User: The target is an Fe-S metabolism associated domain-containing protein from Chromatiaceae.

Target sequence: MTTNDVIDAFELLDDWDARYEFIGDLARQLVPLADEEHRDSNLVPGCNTRTWLTADPEPADPAHIEYRADAETSLVRGLVALLLVPFQHQTPAQVLETDPSDYIAHLGLAEHLSANRRAGMEHFLERVYQLARAQQAANSA

Starting nanobody: DVQLVESGGGLVQPGGSLRLSCAASESIDMFPLMAWYRQGPGEQRELVAVILGNGTANYADSVKGRFTISRDNAKNMVYLLMSNLRPEDTAVYYCNRYNTDPWGQGTQVTVSS

Folding the sequences together gives this model.
């Protein structure tokens, strides 16, 4: 699943009810967190809906990051799945060079989401970058 | 993991018709998008048609008016009815949950005189 695949799907699905069904399917594709990983240290700060995010080296290719996420609501779980698309399976350096602004703009998320959800989205994206910086620093040590 | 098995491909003359089938290992009721893709020799895999859970379908411009996608949720089947086939429709055809791993083996369609 690429950013272009998601953009193309949103163009085909020209109403938000259909788009939410697609986002729900993206959420079902997330690799689940283990029960013990639903801990406070994995919470994304500043999100009103409890949202967990982890980053680990991919088992088959440890130079790349596997992001895993969960949230208390199916809607927020879908949104975080959507936000992870440009970052998944990238090296830390690639994540840190990735700007999702055009992707987010093409999806119309800023105009569709409440101010609270937009703020939560920004906090989630900052956490994505923080975890990549941590992984990059660990690799250099 | 849902497994998808494509069938119904073959050799057909230009102007001919084929019906491709896709059997799913699980209920497709919970999949809001099901799609057909194709990959010609030396080409990238391209989206041909998509069908939503409510039966709404969309098509690539190259196949509009000639291809019809449908789904039978009771049988866990997705279909692609191809009509007025052209040599450029020659490809391996894949059924998928919208560019999501894993992919099936596909079914070969060859349009040749």
């Amino acid at each position: 699943m690429t950013t272009n695949d998601v953009i193309d799907a949103f163009e085909l699905l020209d109403d938000w009810d259909a788009r939410y069904e697609f986002i729900g399917d993206l959420a079902r594709q997330l690799v689940p967190l283990a029960d013990e990983e639903h801990r406070d240290s994995n919470l994304v700060p500043g999100c009103n809906t409890r949202t967990w995010l982890t980053a680990d080296p991919e088992p088959a290719d440890p130079a790349h990051i596997e992001y895993r996420a969960d949230a208390e609501t199916s809607l927020v779980r879908g949104l975080v799945a959507l936000l992870l698309v440009p970052f998944q399976h990238q090296t830390p350096a690639q994540v840190l060079e990735t700007d999702p602004s055009d992707y987010i703009a093409h999806l119309g998320l800023a105009e569709h989401l409440s101010a609270n959800r937009r703020a939560g989205m920004e906090h989630f994206l900052e956490r994505v970058y923080q975890l990549a910086r941590a992984q990059q620093a660990a690799n250099s040590a | 993991d849902v497994q998808l098995v494509e069938s119904g491909g073959g050799l057909v003359q230009p102007g001919g018709s084929l019906r491709l089938s896709c059997a799913a290992s699980e209920s497709i009721d919970m999949f809001p998008l099901m799609a057909w893709y194709r990959q010609g020799p030396g080409e990238q895999r391209e989206l041909v048609a998509v069908i939503l859970g409510n039966g709404t379908a969309n098509y690539a411009d190259s196949v509009k008016g000639r291809f019809t996608i449908s789904r039978d949720n009771a049988k866990n089947m997705v279909y692609l009815l191809m009509s007025n086939l052209r040599p450029e429709d020659t490809a391996v055809y894949y059924c998928n949950r919208y560019n999501t791993d894993p992919w099936g083996q596909g079914t070969q369609v060859t349009v040749s005189s």

All structures and binding outcomes here are predictions, with no measurements behind them.

With M30→Q, P32→V, Y98→H and T100→Q, would you call the nanobody a stronger or weaker binder?

Advisor: Weaker, by prediction, so the start remains the baseline. Originally, CDR1's P32 rests on target E21 and F22, while M30 grazes target R28. In CDR3, Y98 covers target M1, D5, A9 and F22, and T100 hydrogen-bonds to target Q29. The variant has no reliable pose. Histidine may cover that largely nonpolar patch poorly, but no substitution is isolated.

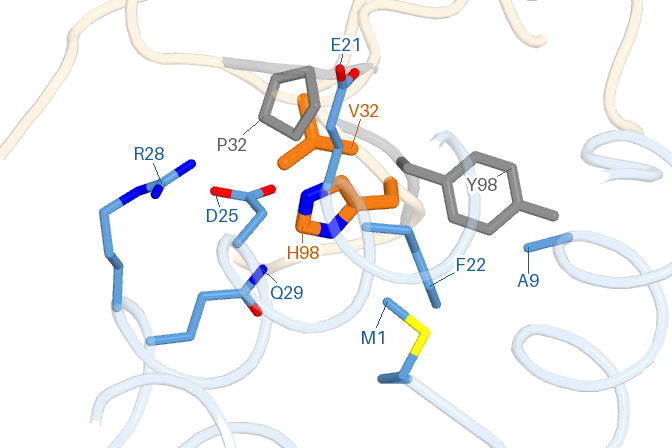
Y98→H and P32→V overlaid on the earlier pose near target M1, A9, E21 and F22, with old side chains gray, new ones orange and target residues blue. Dashes in these pictures mark polar contacts in a single prediction; the discussion ignores those that don't recur across predictions.

User: I need a binder at least as good as the baseline. Does L33→V, L52→I and Y98→R clear that bar?

Advisor: No, it is predicted to fall short. CDR1's L33 and CDR2's L52 both lie against target L13 in the baseline. Branching nearer the backbone there, or a charge at binder position 98, could disturb nonpolar packing, though the variant's placement is uncertain.

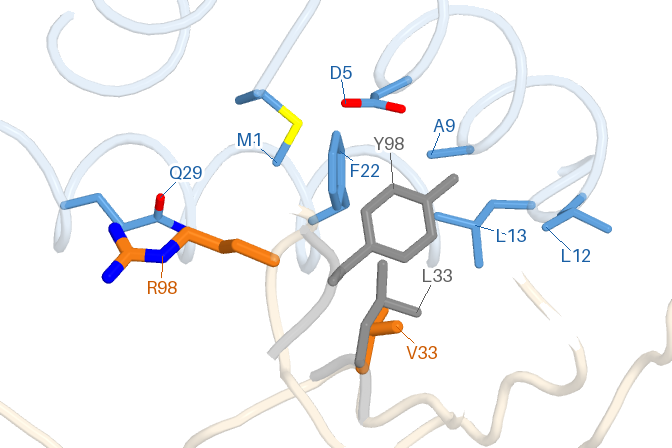
Y98→R and L33→V overlaid on the earlier pose near target D5, L13 and F22.

User: Do L33→Y, V50→F, Y98→V and T100→H make it a weaker binder?

Advisor: Yes, weaker as modelled. Aromatic rings replace binder L33, beside target L13 and F22, and V50, which skims target L12, while CDR3 gives up its tyrosine and hydrogen-bonding threonine. Crowding is plausible, but there is no dependable pose to confirm it.

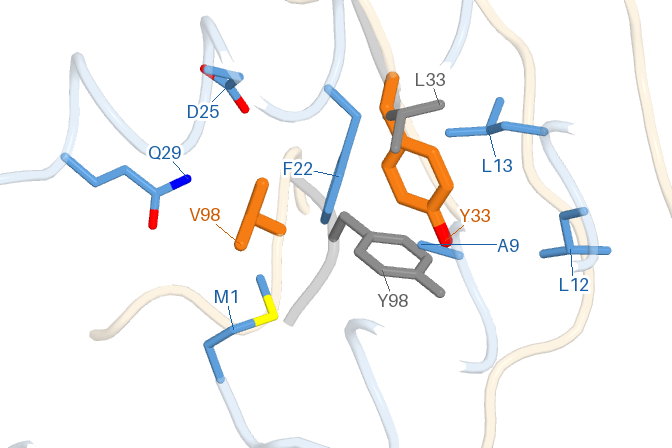
Y98→V and L33→Y overlaid on the earlier pose near target M1, L13 and F22.

User: What is the expected outcome of N58→G?

Advisor: Probably much improved binding, making this the baseline. CDR2's N58 leaned on target L12; glycine only brushes L12 and L13, and the nanobody shifts. Framework L47 now meets target L12, binder V50 meets target L13, and binder L52 reaches target E21. Losses include binder R97's salt bridge to target D25. Removing the side chain seemingly lets the hydrophobic surfaces settle together.

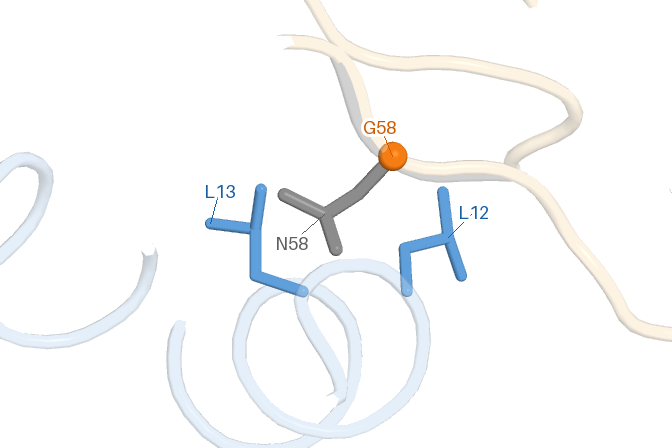
N58→G beside target L12 and L13, with the old binder overlaid on the new pose.

User: Is the binder improved by P32→M, L52→G, Y98→S and N99→D?

Advisor: It appears not; predicted binding worsens. Glycine forfeits L52's packing against target L13, E21 and F22. Binder S98 hydrogen-bonds to target D5 but loses M1, and binder position 32 moves from target D25 to Q29. Binder D99 also puts a negative charge near target D5, which probably repels it.

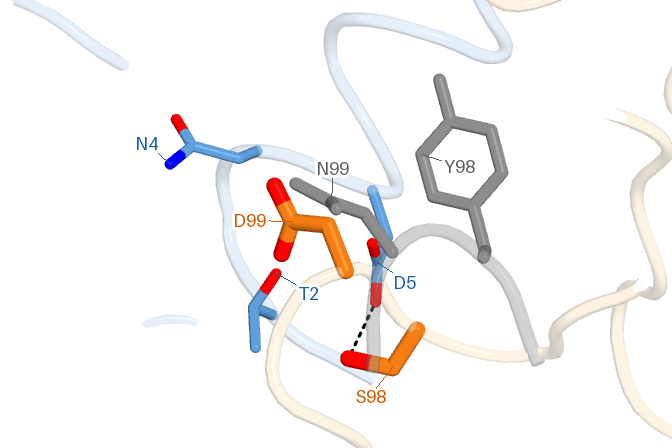
Y98→S and N99→D near target T2, N4 and D5, with the old binder overlaid on the new pose.

User: Would M30→N alone give a stronger or weaker binder?

Advisor: Neither; predicted binding is comparable, and the baseline stays. Neither side chain keeps a lasting hold on the target, which probably explains the indifference.

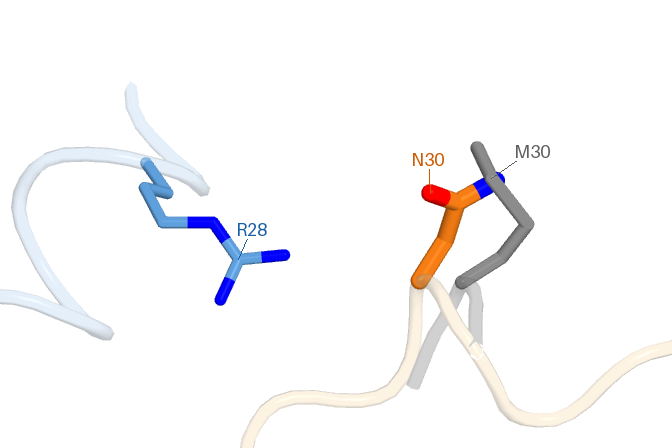
M30→N with target R28.

User: Does a variant with L33→K, L52→F and N99→L at least match the baseline?

Advisor: No, it is predicted to fall far short, and cannot be placed reliably. Lysine brings charge to where binder L33 touched target F22, phenylalanine enlarges the well-packed binder L52, and leucine cannot supply N99's side-chain hydrogen bond to target D5. Any of these could contribute.

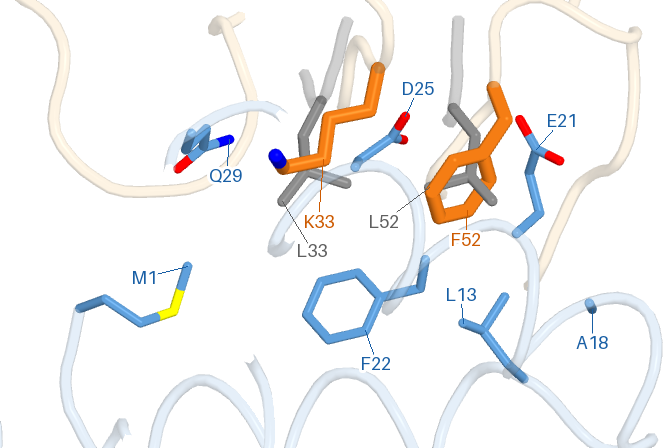
L52→F and L33→K near target L13, E21, F22 and D25.

User: Does G58→I weaken binding?

Advisor: Yes, greatly, in the prediction. Binder G58 sits lightly against target L12 and L13, and with isoleucine no convincing pose emerges. Although those leucines might seem to invite a hydrophobic partner, this single substitution suggests there is no room for one.

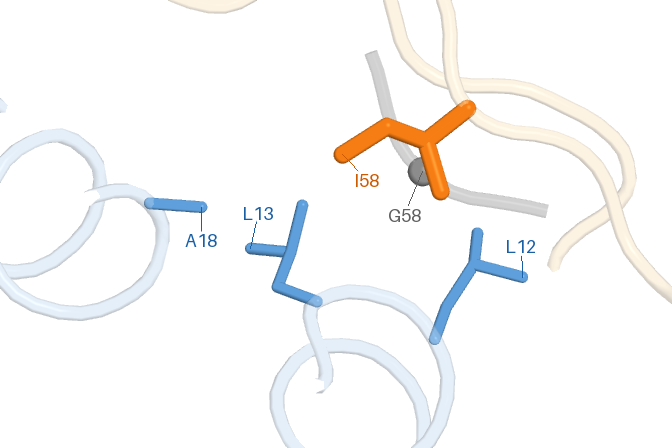
G58→I near target L12, L13 and A18.

User: What should I expect from P32→N, G58→F and Y59→L?

Advisor: Probably much diminished binding, with no trustworthy modelled pose. In the baseline, binder P32 rests on target D25 and binder Y59 grazes target L12. Their substitutions may matter, but a ring replacing G58 fits the crowding inferred in the previous step.

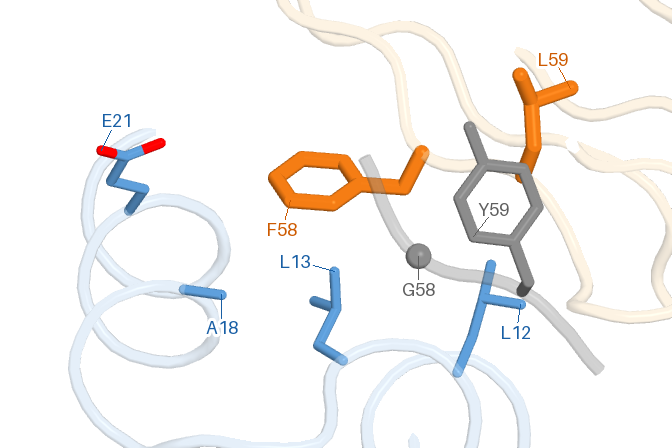
G58→F and Y59→L near target L12, L13, A18 and E21.

User: Do N54→R and Y98→I improve the binder?

Advisor: It appears so from the prediction, and both join the baseline. CDR2's R54 still lies against target E21 but loses asparagine's hydrogen bond, while binder T56 gains one to that glutamate. Binder I98 keeps contact with target M1, shedding tyrosine's bonds to the backbone of target D5 and A9. Binder P32 and L33 gain packing on target R28 and L26, respectively. These gains may outweigh the losses, though neither substitution can take sole credit.

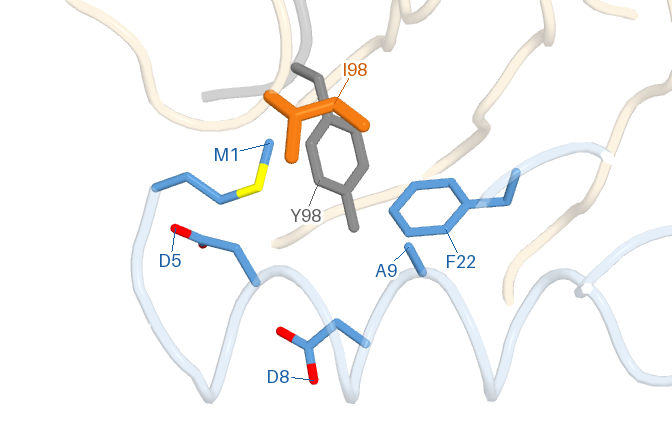
Y98→I near target M1, D5, A9 and F22.

User: Would P32→E, L33→G, L52→V and Y59→E make it stronger or weaker?

Advisor: Far weaker, as computed. Binder L33 covered target F22, D25, L26 and Q29; glycine offers just a backbone hydrogen bond to D25. Binder V52 no longer reaches target E21, and binder E32 loses proline's packing on target D25 and R28. Added glutamates may also suit this acidic surface poorly.

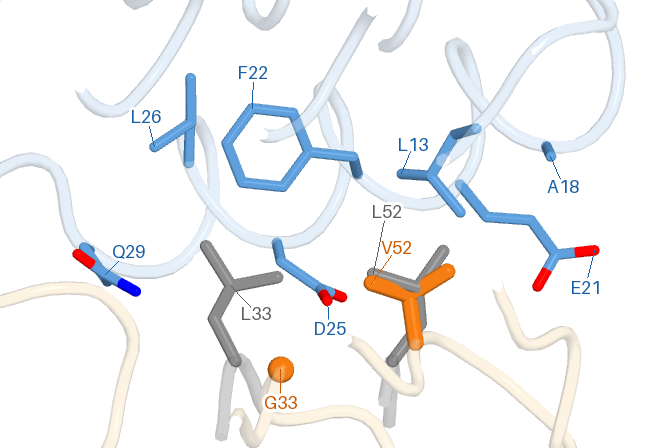
L52→V and L33→G near target L13, E21, F22 and D25.

User: Is a variant with L33→I, L52→F and Y59→H at least as good as the baseline?

Advisor: No, its predicted binding is far poorer. Binder I33 loses target L26 and Q29, while binder H59 still only skims target L12. Binder F52 keeps leucine's partners, yet its neighbors let go: V50 of target L13, and G53 of target D25. The larger ring may displace CDR2.

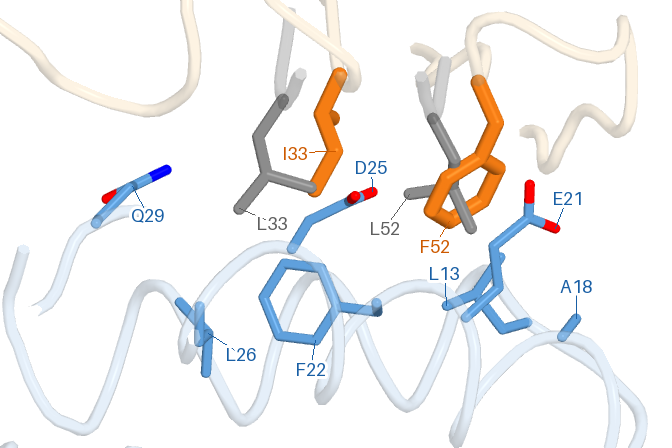
L52→F and L33→I near target L13, F22, L26 and Q29.

User: Do M30→N and F31→L weaken the binder?

Advisor: No, predicted binding is about unchanged, and neither is kept. These CDR1 positions make no persistent target contact before or after.

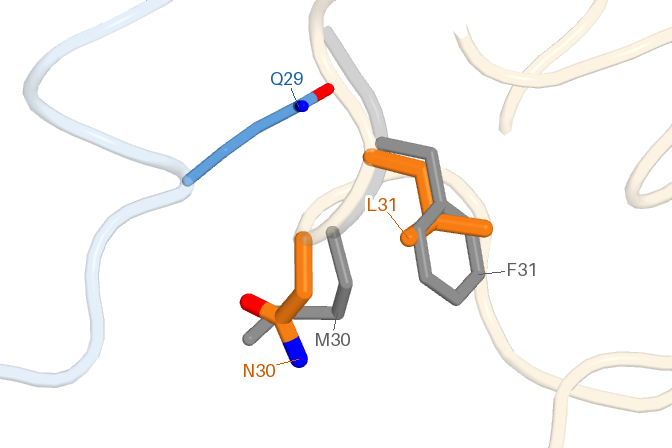
F31→L and M30→N with target Q29.

User: What is the expected outcome of G53→S, N99→G and T100→I?

Advisor: Probably improved binding, so all three enter the baseline. Binder S53 retains the backbone hydrogen bond to target D25, and its hydroxyl bonds to target D25 and R28. Binder G99 trades asparagine's bond to target D5 for a backbone-to-backbone bond with target M1. Binder I100 also packs against that methionine, where threonine had no steady partner. Either loop could supply the gain.

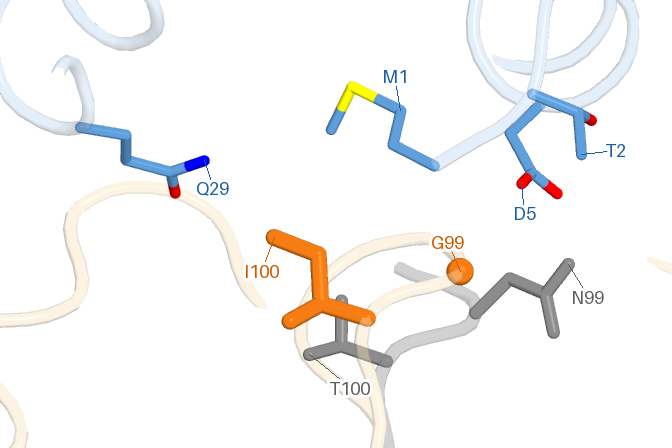
N99→G and T100→I near target M1, T2, D5 and Q29.

User: Is it improved by M30→N, P32→G, L33→A and Y59→F?

Advisor: It appears so; predicted binding strengthens, and this becomes the baseline. Binder A33 keeps target F22 and bonds to target D25 through its backbone, while binder I100 gains target Q29. Binder N30, G32 and F59 make only glancing contact, and S53 loses its bond to target R28. A smaller CDR1 might seat more easily, but with so much packing lost, the contacts do not clearly explain the gain.

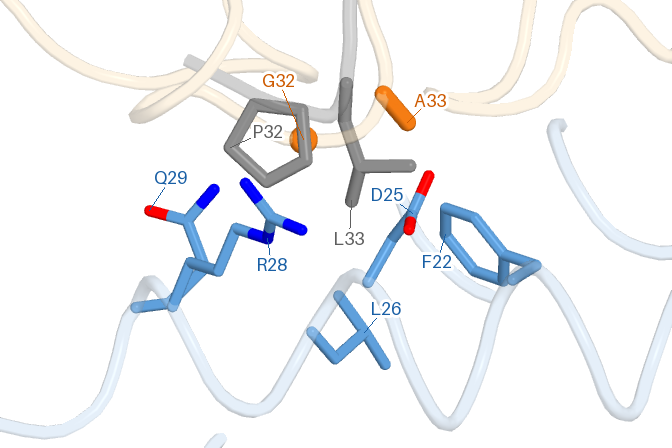
L33→A and P32→G near target F22, D25, R28 and Q29.

User: Which design is best overall?

Advisor: That last baseline, predicted to bind far better than the start. It carries M30→N, P32→G, L33→A, G53→S, N54→R, N58→G, Y59→F, Y98→I, N99→G and T100→I.

Final sequence: DVQLVESGGGLVQPGGSLRLSCAASESIDNFGAMAWYRQGPGEQRELVAVILSRGTAGFADSVKGRFTISRDNAKNMVYLLMSNLRPEDTAVYYCNRIGIDPWGQGTQVTVSS

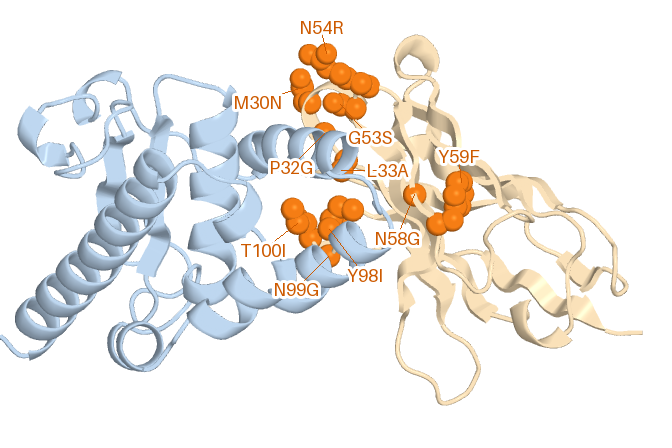
The final complex, with the target pale blue, the binder pale orange and side chains that differ from the start as orange spheres.

User: What does this target want from a binder?

Advisor: The predictions favor aliphatic side chains on its nonpolar patches: binder L47 and V50 on target L12, L52 on target L13 and F22, and I98 and I100 on target M1. Glycine at binder position 58 apparently makes room for this fit, and is the only gain traced to a single substitution.

Around that core, they favor small hydrogen-bonding residues: binder S53 and the A33 backbone for target D25, T56 for target E21, and the G99 backbone for target M1.

They argue most clearly against bulk at binder position 58. Replacing binder L52, putting lysine or tyrosine at 33, and placing acids near target D5 or D25 also look unfavorable, though that evidence comes only from combined substitutions.